# A nanobody on the strands and loops of a lipoyl-binding domain

The nanobody covered a surface of short strands and loops, where hydrophobic side chains lay among acidic ones, on a lipoyl-binding domain-containing protein from Planctomycetota. Nothing here was measured: all structures and outcomes were predictions.

Target: MASKERLIGRKSEFMKSRNPVTPVPIVVPDLGLGETPLVLSLWLVPQGSNVLEGDRVVELATNPATVDLLAPVAGECVRQFVDEDTIVFPGMVVAEILPEDVQK

Starting nanobody: EVQLVESGGGLVQPGGSLRLSCTASGMTFSRYAMGWYRQAPGNQRELAATISGRGNTHYADSVKGRFTISRDKNTVYLQMNSLKPEDTAVYYCHLIRLTVSRKFDEYWGQGTQVTVSS

Structure prediction before any mutation:
């Protein structure tokens, strides 16, 4: 069975919700795979969609397994910077989530 | 069986230019990405540039602004300008073919030597 690793985005001061709100990036992690390529294989949510913290946002293929990157906060996936079938590298920002306003 | 055929390497003076090309054969109905990696003597193979089937590009910091990757169907090109002695390496064409099982097959060319020397 191919293993999936889920990565929780950083909890940040944005979770304490004040005005204004700054987008939270989804970043390709360093999985310690050496020279094994990572490929952005599938967007699991469309740009503009609302997500909950921990929702699967994008799948990376690592051969022989896949890794899902998760929404680090609830909000709107306002940008997706990288198309499917693109080789990606650790540190690359692939999307941004605009956190929902939790003050109310 | 995917096969990669590289060409365009050679000897060039610092500040010169070369254009590498790599043609992938045996490709039908495939999701894929292509790129160029390089390996200098005594070093690990490292990225130079990649391009997706949809034209998304990525460059190593050491070559940004000097190298341009492009593609036409199953052929990928690397235009290398303002070459420096540290660009001396064997350049390998690289292809990843994504499969329906969420895996990929990886293919490498045999390499073409680029030497930048006065």
């Amino acid at each position: 069975m191919a293993s999936k690793e889920r990565l929780i985005g950083r909890k940040s001061e944005f979770m304490k919700s004040r005005n204004p709100v700054t987008p939270v990036p989804i970043v390709v992690p360093d999985l310690g795979l050496g020279e094994t390529p990572l490929v952005l294989s599938l967007w699991l949510v469309p740009q503009g969609s609302n997500v909950l913290e921990g929702d699967r946002v994008v799948e990376l293929a690592t051969n022989p397994a896949t890794v899902d990157l998760l929404a680090p906060v609830a909000g709107e996936c306002v940008r997706q910077f990288v198309d499917e079938d693109t080789i990606v590298f650790p540190g690359m920002v692939v999307a941004e989530i605009l956190p929902e306003d939790v003050q109310k | 069986e995917v096969q990669l055929v590289e060409s365009g390497g050679g000897l060039v003076q610092p500040g010169g230019s070369l254009r590498l090309s790599c043609t992938a054969s045996g490709m039908t109905f495939s999701r894929y990405a292509m790129g160029w990696y390089r390996q200098a003597p005594g070093n690990q193979r490292e990225l130079a540039a990649t391009i997706s089937g949809r034209g998304n590009t990525h460059y190593a910091d050491s070559v940004k602004g000097r190298f341009t990757i492009s593609r036409d169907k199953n052929t990928v090109y690397l235009q290398m300008n303002s070459l420096k002695p540290e660009d001396t390496a064997v350049y390998y064409c690289h292809l990843i073919r994504l499969t329906v099982s969420r895996k990929f097959d990886e293919y490498w060319g045999q390499g073409t030597q680029v030497t930048v020397s006065s």

Numbering runs sequentially along each chain, without an antibody scheme. Mutated residues always belong to the binder, and their contact partners to the target. Each trial was made from, and compared with, the best design so far, called the working design.

## The surface around target Val39 and Ile87

Trial 1 changed threonine 50 to isoleucine and leucine 98 to valine. Thr50, in CDR2, had rested on Ile87, and Leu98, in CDR3, on Val39, Ser41 and Asp85. The variant ranked far lower, with no reliable binding pose. Valine may have been too short, or isoleucine too bulky.

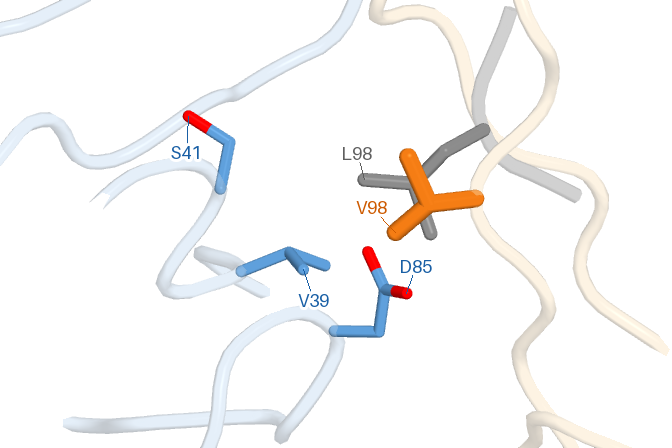
Leucine 98 to valine beside Val39, Ser41 and Asp85, with the old side chain gray, the new one orange and target residues blue. Each close-up shows one of several predicted models, with close polar atoms joined by dashes; the discussion ignores those that don't recur across predictions.

In trial 2, serine 52 to isoleucine altered a contact with Thr86, and isoleucine 96 to phenylalanine altered contacts with Pro37, Val39 and Ile87. The pair was predicted to impair binding, and the pose became uncertain. Either larger side chain could have crowded the interface.

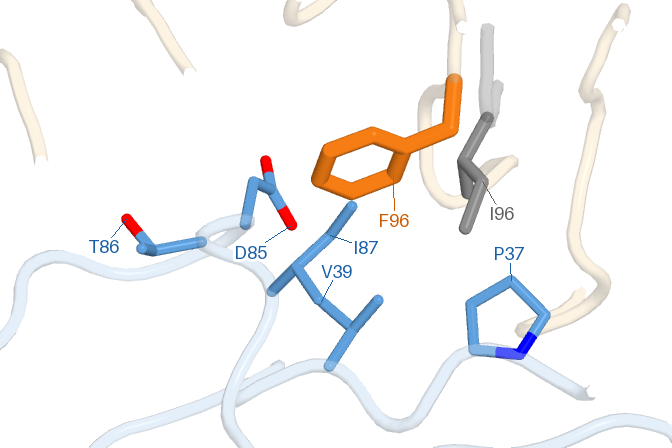
Isoleucine 96 to phenylalanine near Pro37, Val39 and Ile87.

Trial 3 combined arginine 31 to glutamine with phenylalanine 104 to isoleucine. Arg31, in CDR1, had formed a salt bridge with Asp85 and a hydrogen bond to the Ser41 backbone. Phe104, in CDR3, had lain against Pro37, Val39, Ala61, Thr62 and Asn63, its backbone hydrogen-bonding to Asn63. This ranked lower and docked unreliably, perhaps for want of the charge or the ring.

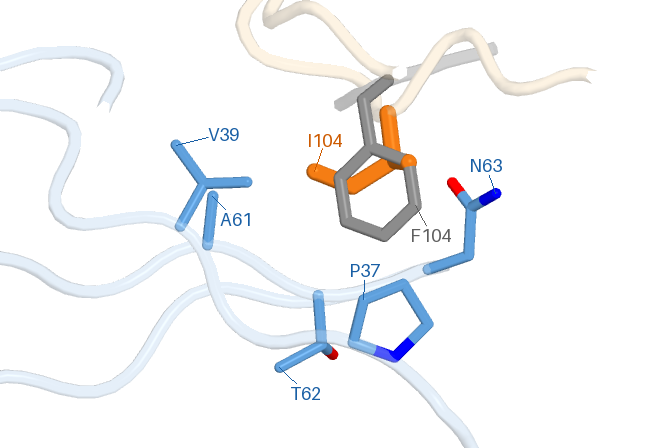
Phenylalanine 104 to isoleucine among Pro37, Val39, Ala61, Thr62 and Asn63.

Trial 4 changed isoleucine 96 to methionine and phenylalanine 104 to serine, both at sites touching Pro37 and Val39. A large predicted loss followed, without a dependable pose. Serine probably left the ring's space unfilled, though methionine may have contributed.

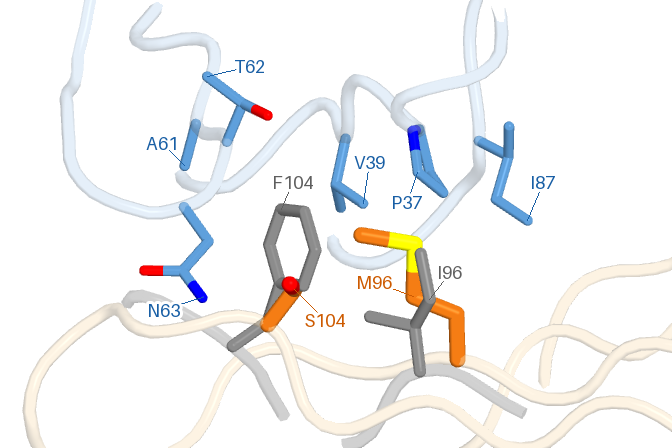
Isoleucine 96 to methionine and phenylalanine 104 to serine around Pro37, Val39 and Ile87.

Arginine 31 to threonine and leucine 98 to asparagine, in trial 5, replaced two partners of Ser41 and Asp85. The variant ranked far lower and could not be placed with confidence. Removing a positive charge and a hydrophobic side chain plausibly loosened this patch.

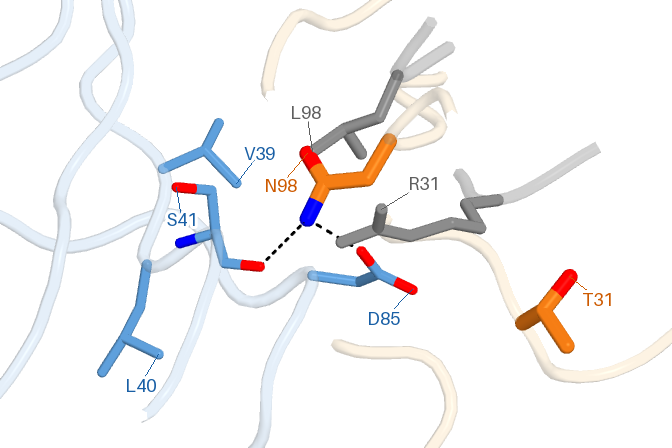
Leucine 98 to asparagine and arginine 31 to threonine near Val39, Ser41 and Asp85.

## CDR2 and the target's Asp83 loop

Trial 6 paired asparagine 56 to tryptophan with phenylalanine 104 to asparagine. Asn56 had hydrogen-bonded to Thr86 and the Asp83 backbone, while Phe104 had covered Val39 and Ala61. The pair was predicted to be severely damaging and left the pose unresolved. Swapping polar and aromatic character may have mismatched either site.

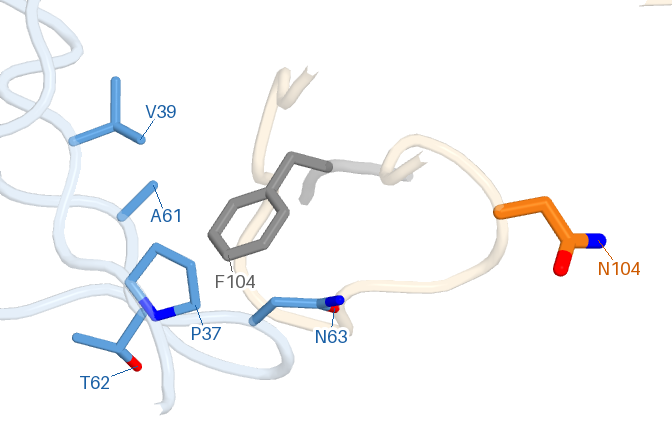
Phenylalanine 104 to asparagine, overlaid on the earlier pose near Val39, Ala61 and Asn63.

Trial 7 changed serine 52 to phenylalanine and asparagine 56 to glutamine, both former partners of Thr86. It ranked lower, with no trustworthy pose. As in trial 2, bulk at position 52 was a possible cause.

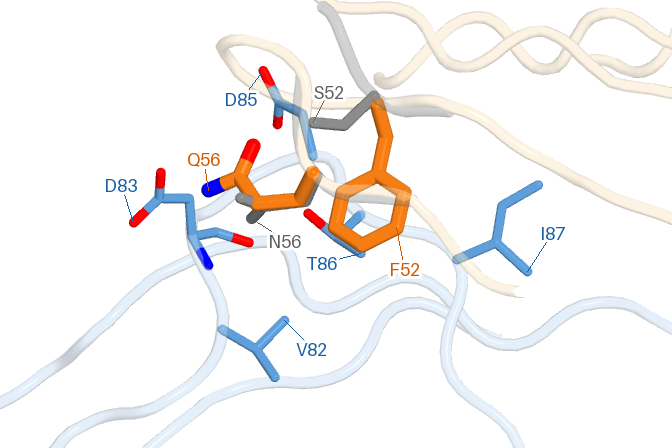
Serine 52 to phenylalanine and asparagine 56 to glutamine, overlaid on the earlier pose near Asp83 and Thr86.

In trial 8, arginine 54 to asparagine accompanied phenylalanine 104 to tryptophan. Arg54 had touched Asp83 and formed a salt bridge with Glu84, and Phe104 had spanned the site from Pro37 to Asn63. Predicted binding was greatly impaired and the docking uncertain. The lost charge or an oversized ring could have been responsible.

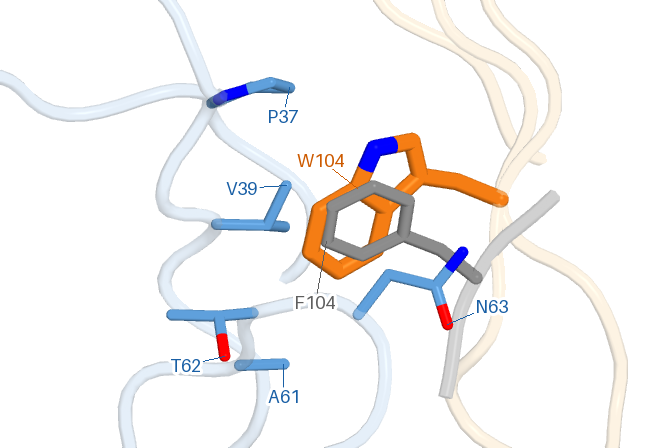
Phenylalanine 104 to tryptophan among Pro37, Val39, Ala61 and Asn63.

Trial 9, again from the starting sequence, changed asparagine 56 to glutamine and histidine 58 to asparagine. Asn56 had bonded to Asp83 and Thr86, and His58 had leaned on Phe89 and Met92. The variant ranked higher and became the working design. Gln56 hydrogen-bonded to the backbones of Phe81 and Asp83 and touched Val82, while Asn58 bonded to the Ile87 backbone and still met Met92. These amide-to-backbone bonds probably outweighed the contacts lost, including binder Arg54's packing on Asp83. The result also cast more suspicion on Phe52 in trial 7.

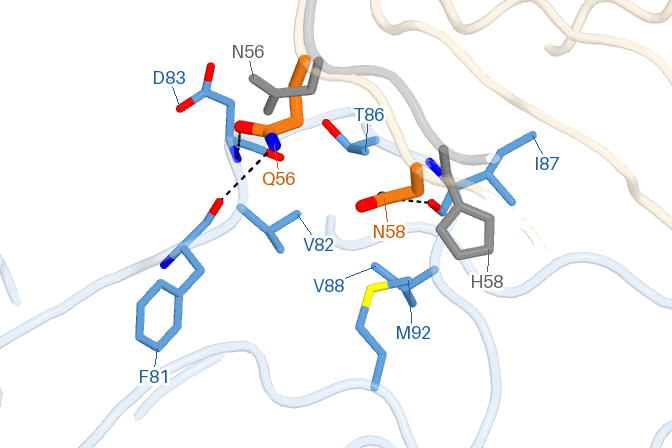
Asparagine 56 to glutamine and histidine 58 to asparagine along Phe81, Asp83, Ile87 and Met92.

Trial 10 changed alanine 33 to proline, at a CDR1 contact with Ile87, and glutamine 56 to asparagine, at the bonds to Phe81 and Asp83. The predicted loss was large, and no reliable pose emerged. The shorter amide may have fallen short of Phe81, although proline's role was not isolated.

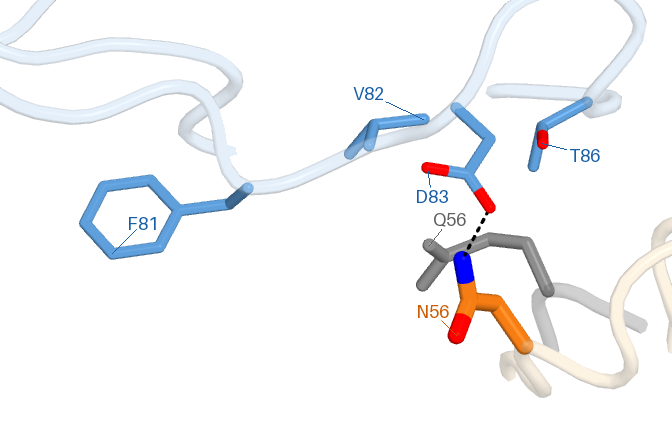
Glutamine 56 to asparagine beside Phe81, Val82 and Asp83.

Trial 11 brought together glutamine 56 to glutamate and leucine 98 to asparagine. Gln56 had held the same backbone bonds, and Leu98 had touched Val39 and Asp85. This ranked far lower, its pose uncertain. Glutamate cannot donate those hydrogen bonds and might have been repelled by Asp83, but Asn98 had also appeared in an earlier loss.

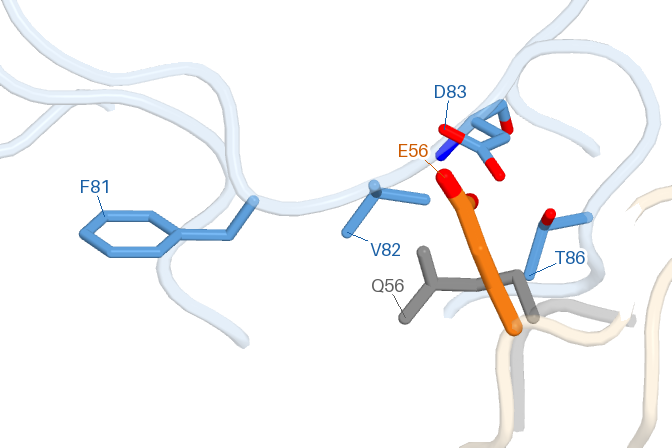
Glutamine 56 to glutamate, overlaid on the earlier pose near Phe81 and Asp83.

## CDR3 and CDR1 between target Pro37 and Asp85

Trial 12 changed isoleucine 96 to leucine and arginine 97 to glutamine. Ile96 had been touching Pro37 and Ile87, while Arg97 had no lasting partner. The pair was predicted to improve binding and was carried forward. Leu96 reached Val39 as well, and Gln97 stayed clear of the target. Leucine's branching may have fitted better, though an indirect effect of Gln97 remained possible.

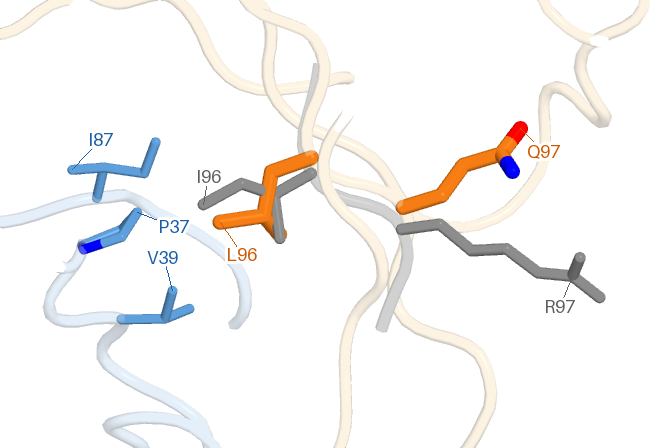
Isoleucine 96 to leucine and arginine 97 to glutamine, with Pro37, Val39 and Ile87.

Trial 13 made arginine 31 to lysine, at the Asp85 salt bridge, and phenylalanine 104 to tyrosine, at the ring's site around Val39 and Ala61. It ranked lower. Lys31 preserved the bridge. Tyr104 retained Val39 and the backbone bond to Asn63 and gained a hydrogen bond to Asp85, but no longer packed against Pro37, Ala61, Thr62 or Asn63. The new bond apparently did not repay the lost packing.

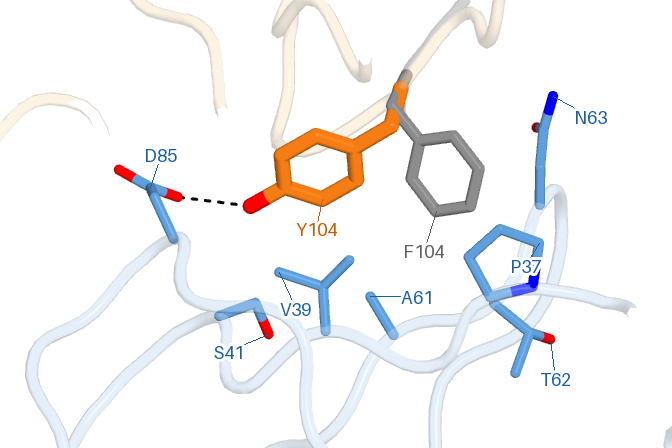
Phenylalanine 104 to tyrosine near Val39, Ala61, Asn63 and Asp85.

In trial 14 came arginine 54 to glycine and phenylalanine 104 to histidine. Arg54 had only grazed Asp83, whereas Phe104 had retained its broad footing around Val39. The result was a large predicted loss with no credible pose. The smaller, more polar ring seemed the likelier cause, though glycine could have loosened CDR2.

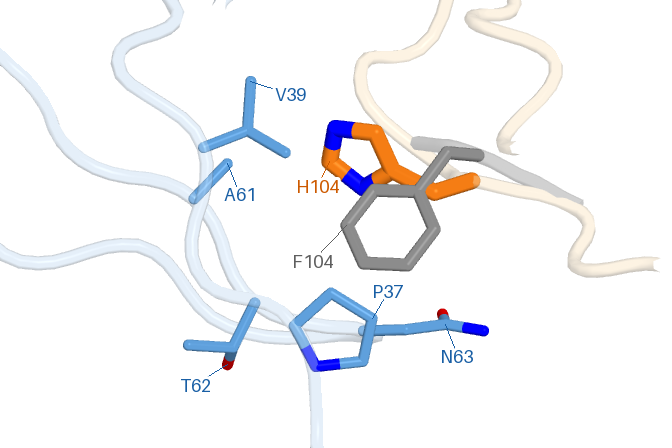
Phenylalanine 104 to histidine among Pro37, Val39, Ala61 and Asn63.

Trial 15 changed alanine 33 to proline and leucine 98 to isoleucine. Ala33 had met Ile87, and Leu98 had met Val39 and Asp85. Predicted to be advantageous, both entered the working design. Pro33 kept Ile87, but Ile98 touched only Asp85. Binder Arg31 lost its salt bridge, Leu96 lost Val39 and Phe104 lost Pro37, so contacts did not explain the gain. Proline's acceptability here pointed toward position 56 as the trouble in trial 10.

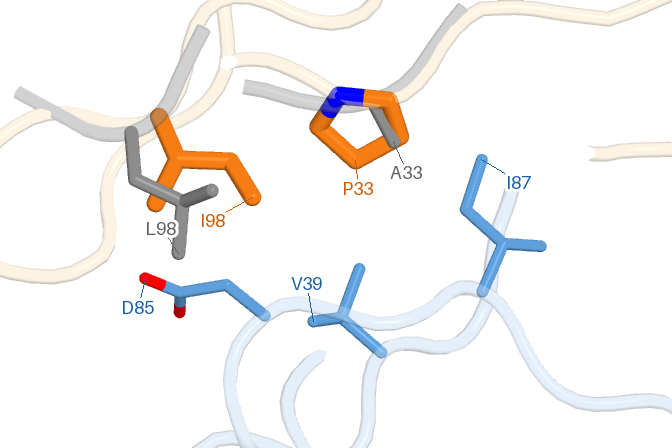
Leucine 98 to isoleucine and alanine 33 to proline near Val39, Asp85 and Ile87.

## The rim and centre of the interface

Trial 16 changed arginine 54 to lysine and threonine 57 to alanine. Arg54 had by then formed a salt bridge with Asp83, while Thr57 had no steady contact. The variant ranked higher and replaced the working design. Lys54 touched Asp83 without the bridge, and Ala57 had no regular partner. Binder Tyr37 gained a hydrogen bond to the Glu35 backbone as Gln56 lost Thr86, hinting at a small shift in pose, but the cause remained unclear.

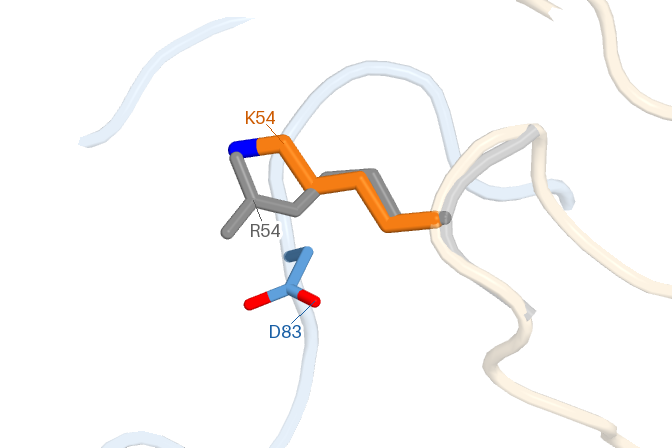
Arginine 54 to lysine beside Asp83.

Threonine 99 to serine and lysine 103 to serine, in trial 17, altered two CDR3 residues without persistent contacts. They were predicted to be tolerated, ranking about level, and were not kept. Neither serine engaged the target, which probably explained the indifference. Binder Gln56 regained Thr86, while Phe104 stopped packing against Asn63.

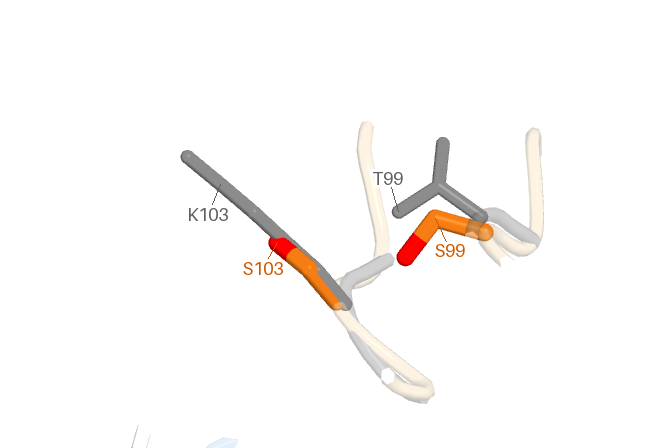
Lysine 103 to serine and threonine 99 to serine, with no target residue close enough to draw.

Trial 18 changed proline 33 to glutamine and leucine 96 to alanine. Both had pressed on Ile87, and Leu96 also on Pro37. The variant ranked far lower and lacked a convincing pose, plausibly because the hydrophobic cover over Ile87 had thinned.

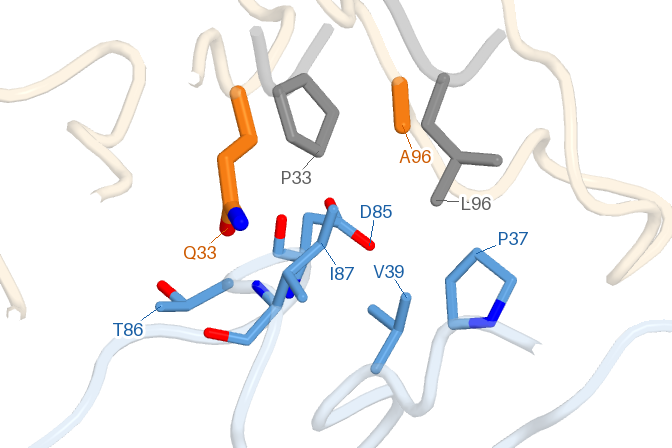
Proline 33 to glutamine and leucine 96 to alanine around Pro37, Val39 and Ile87.

## The whole interface

The best design came from trial 16 and accumulated the mutations of trials 9, 12, 15 and 16. It ranked far higher than the start, with a confidently predicted interface.

Final nanobody: EVQLVESGGGLVQPGGSLRLSCTASGMTFSRYPMGWYRQAPGNQRELAATISGKGQANYADSVKGRFTISRDKNTVYLQMNSLKPEDTAVYYCHLLQITVSRKFDEYWGQGTQVTVSS

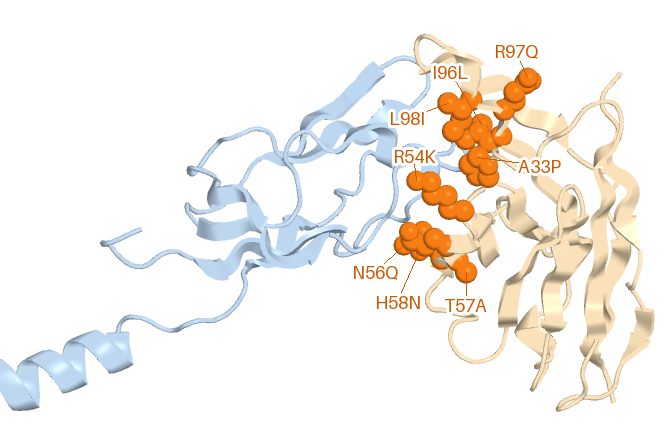
The final complex, with the target pale blue, the binder pale orange and side chains differing from the start as orange spheres.

Because mutations came in pairs, preferences at single positions remained inferences. The predictions favored compact hydrophobic cover over target Ile87 and Pro37, supplied by binder Pro33 and Leu96, with leucine or isoleucine at 98 beside Asp85. They favored phenylalanine at 104, against target Val39, Ala61, Thr62 and Asn63; every variant replacing it ranked lower. In CDR2 they favored the neutral amides Gln56 and Asn58, bonding to the target backbone at Phe81, Asp83 and Ile87. Unmutated binder residues completed the interface, with Leu47 and Ala60 on Phe89, and Arg45 and Arg102 forming salt bridges with Glu35 and Glu59.

The predictions argued against bulk at binder position 52, a negative charge at 56, an aromatic or very small residue at 96, and valine or asparagine at 98. Overall, they favored closely fitted nonpolar side chains in the centre and hydrogen bonds to the target's backbone along the edge.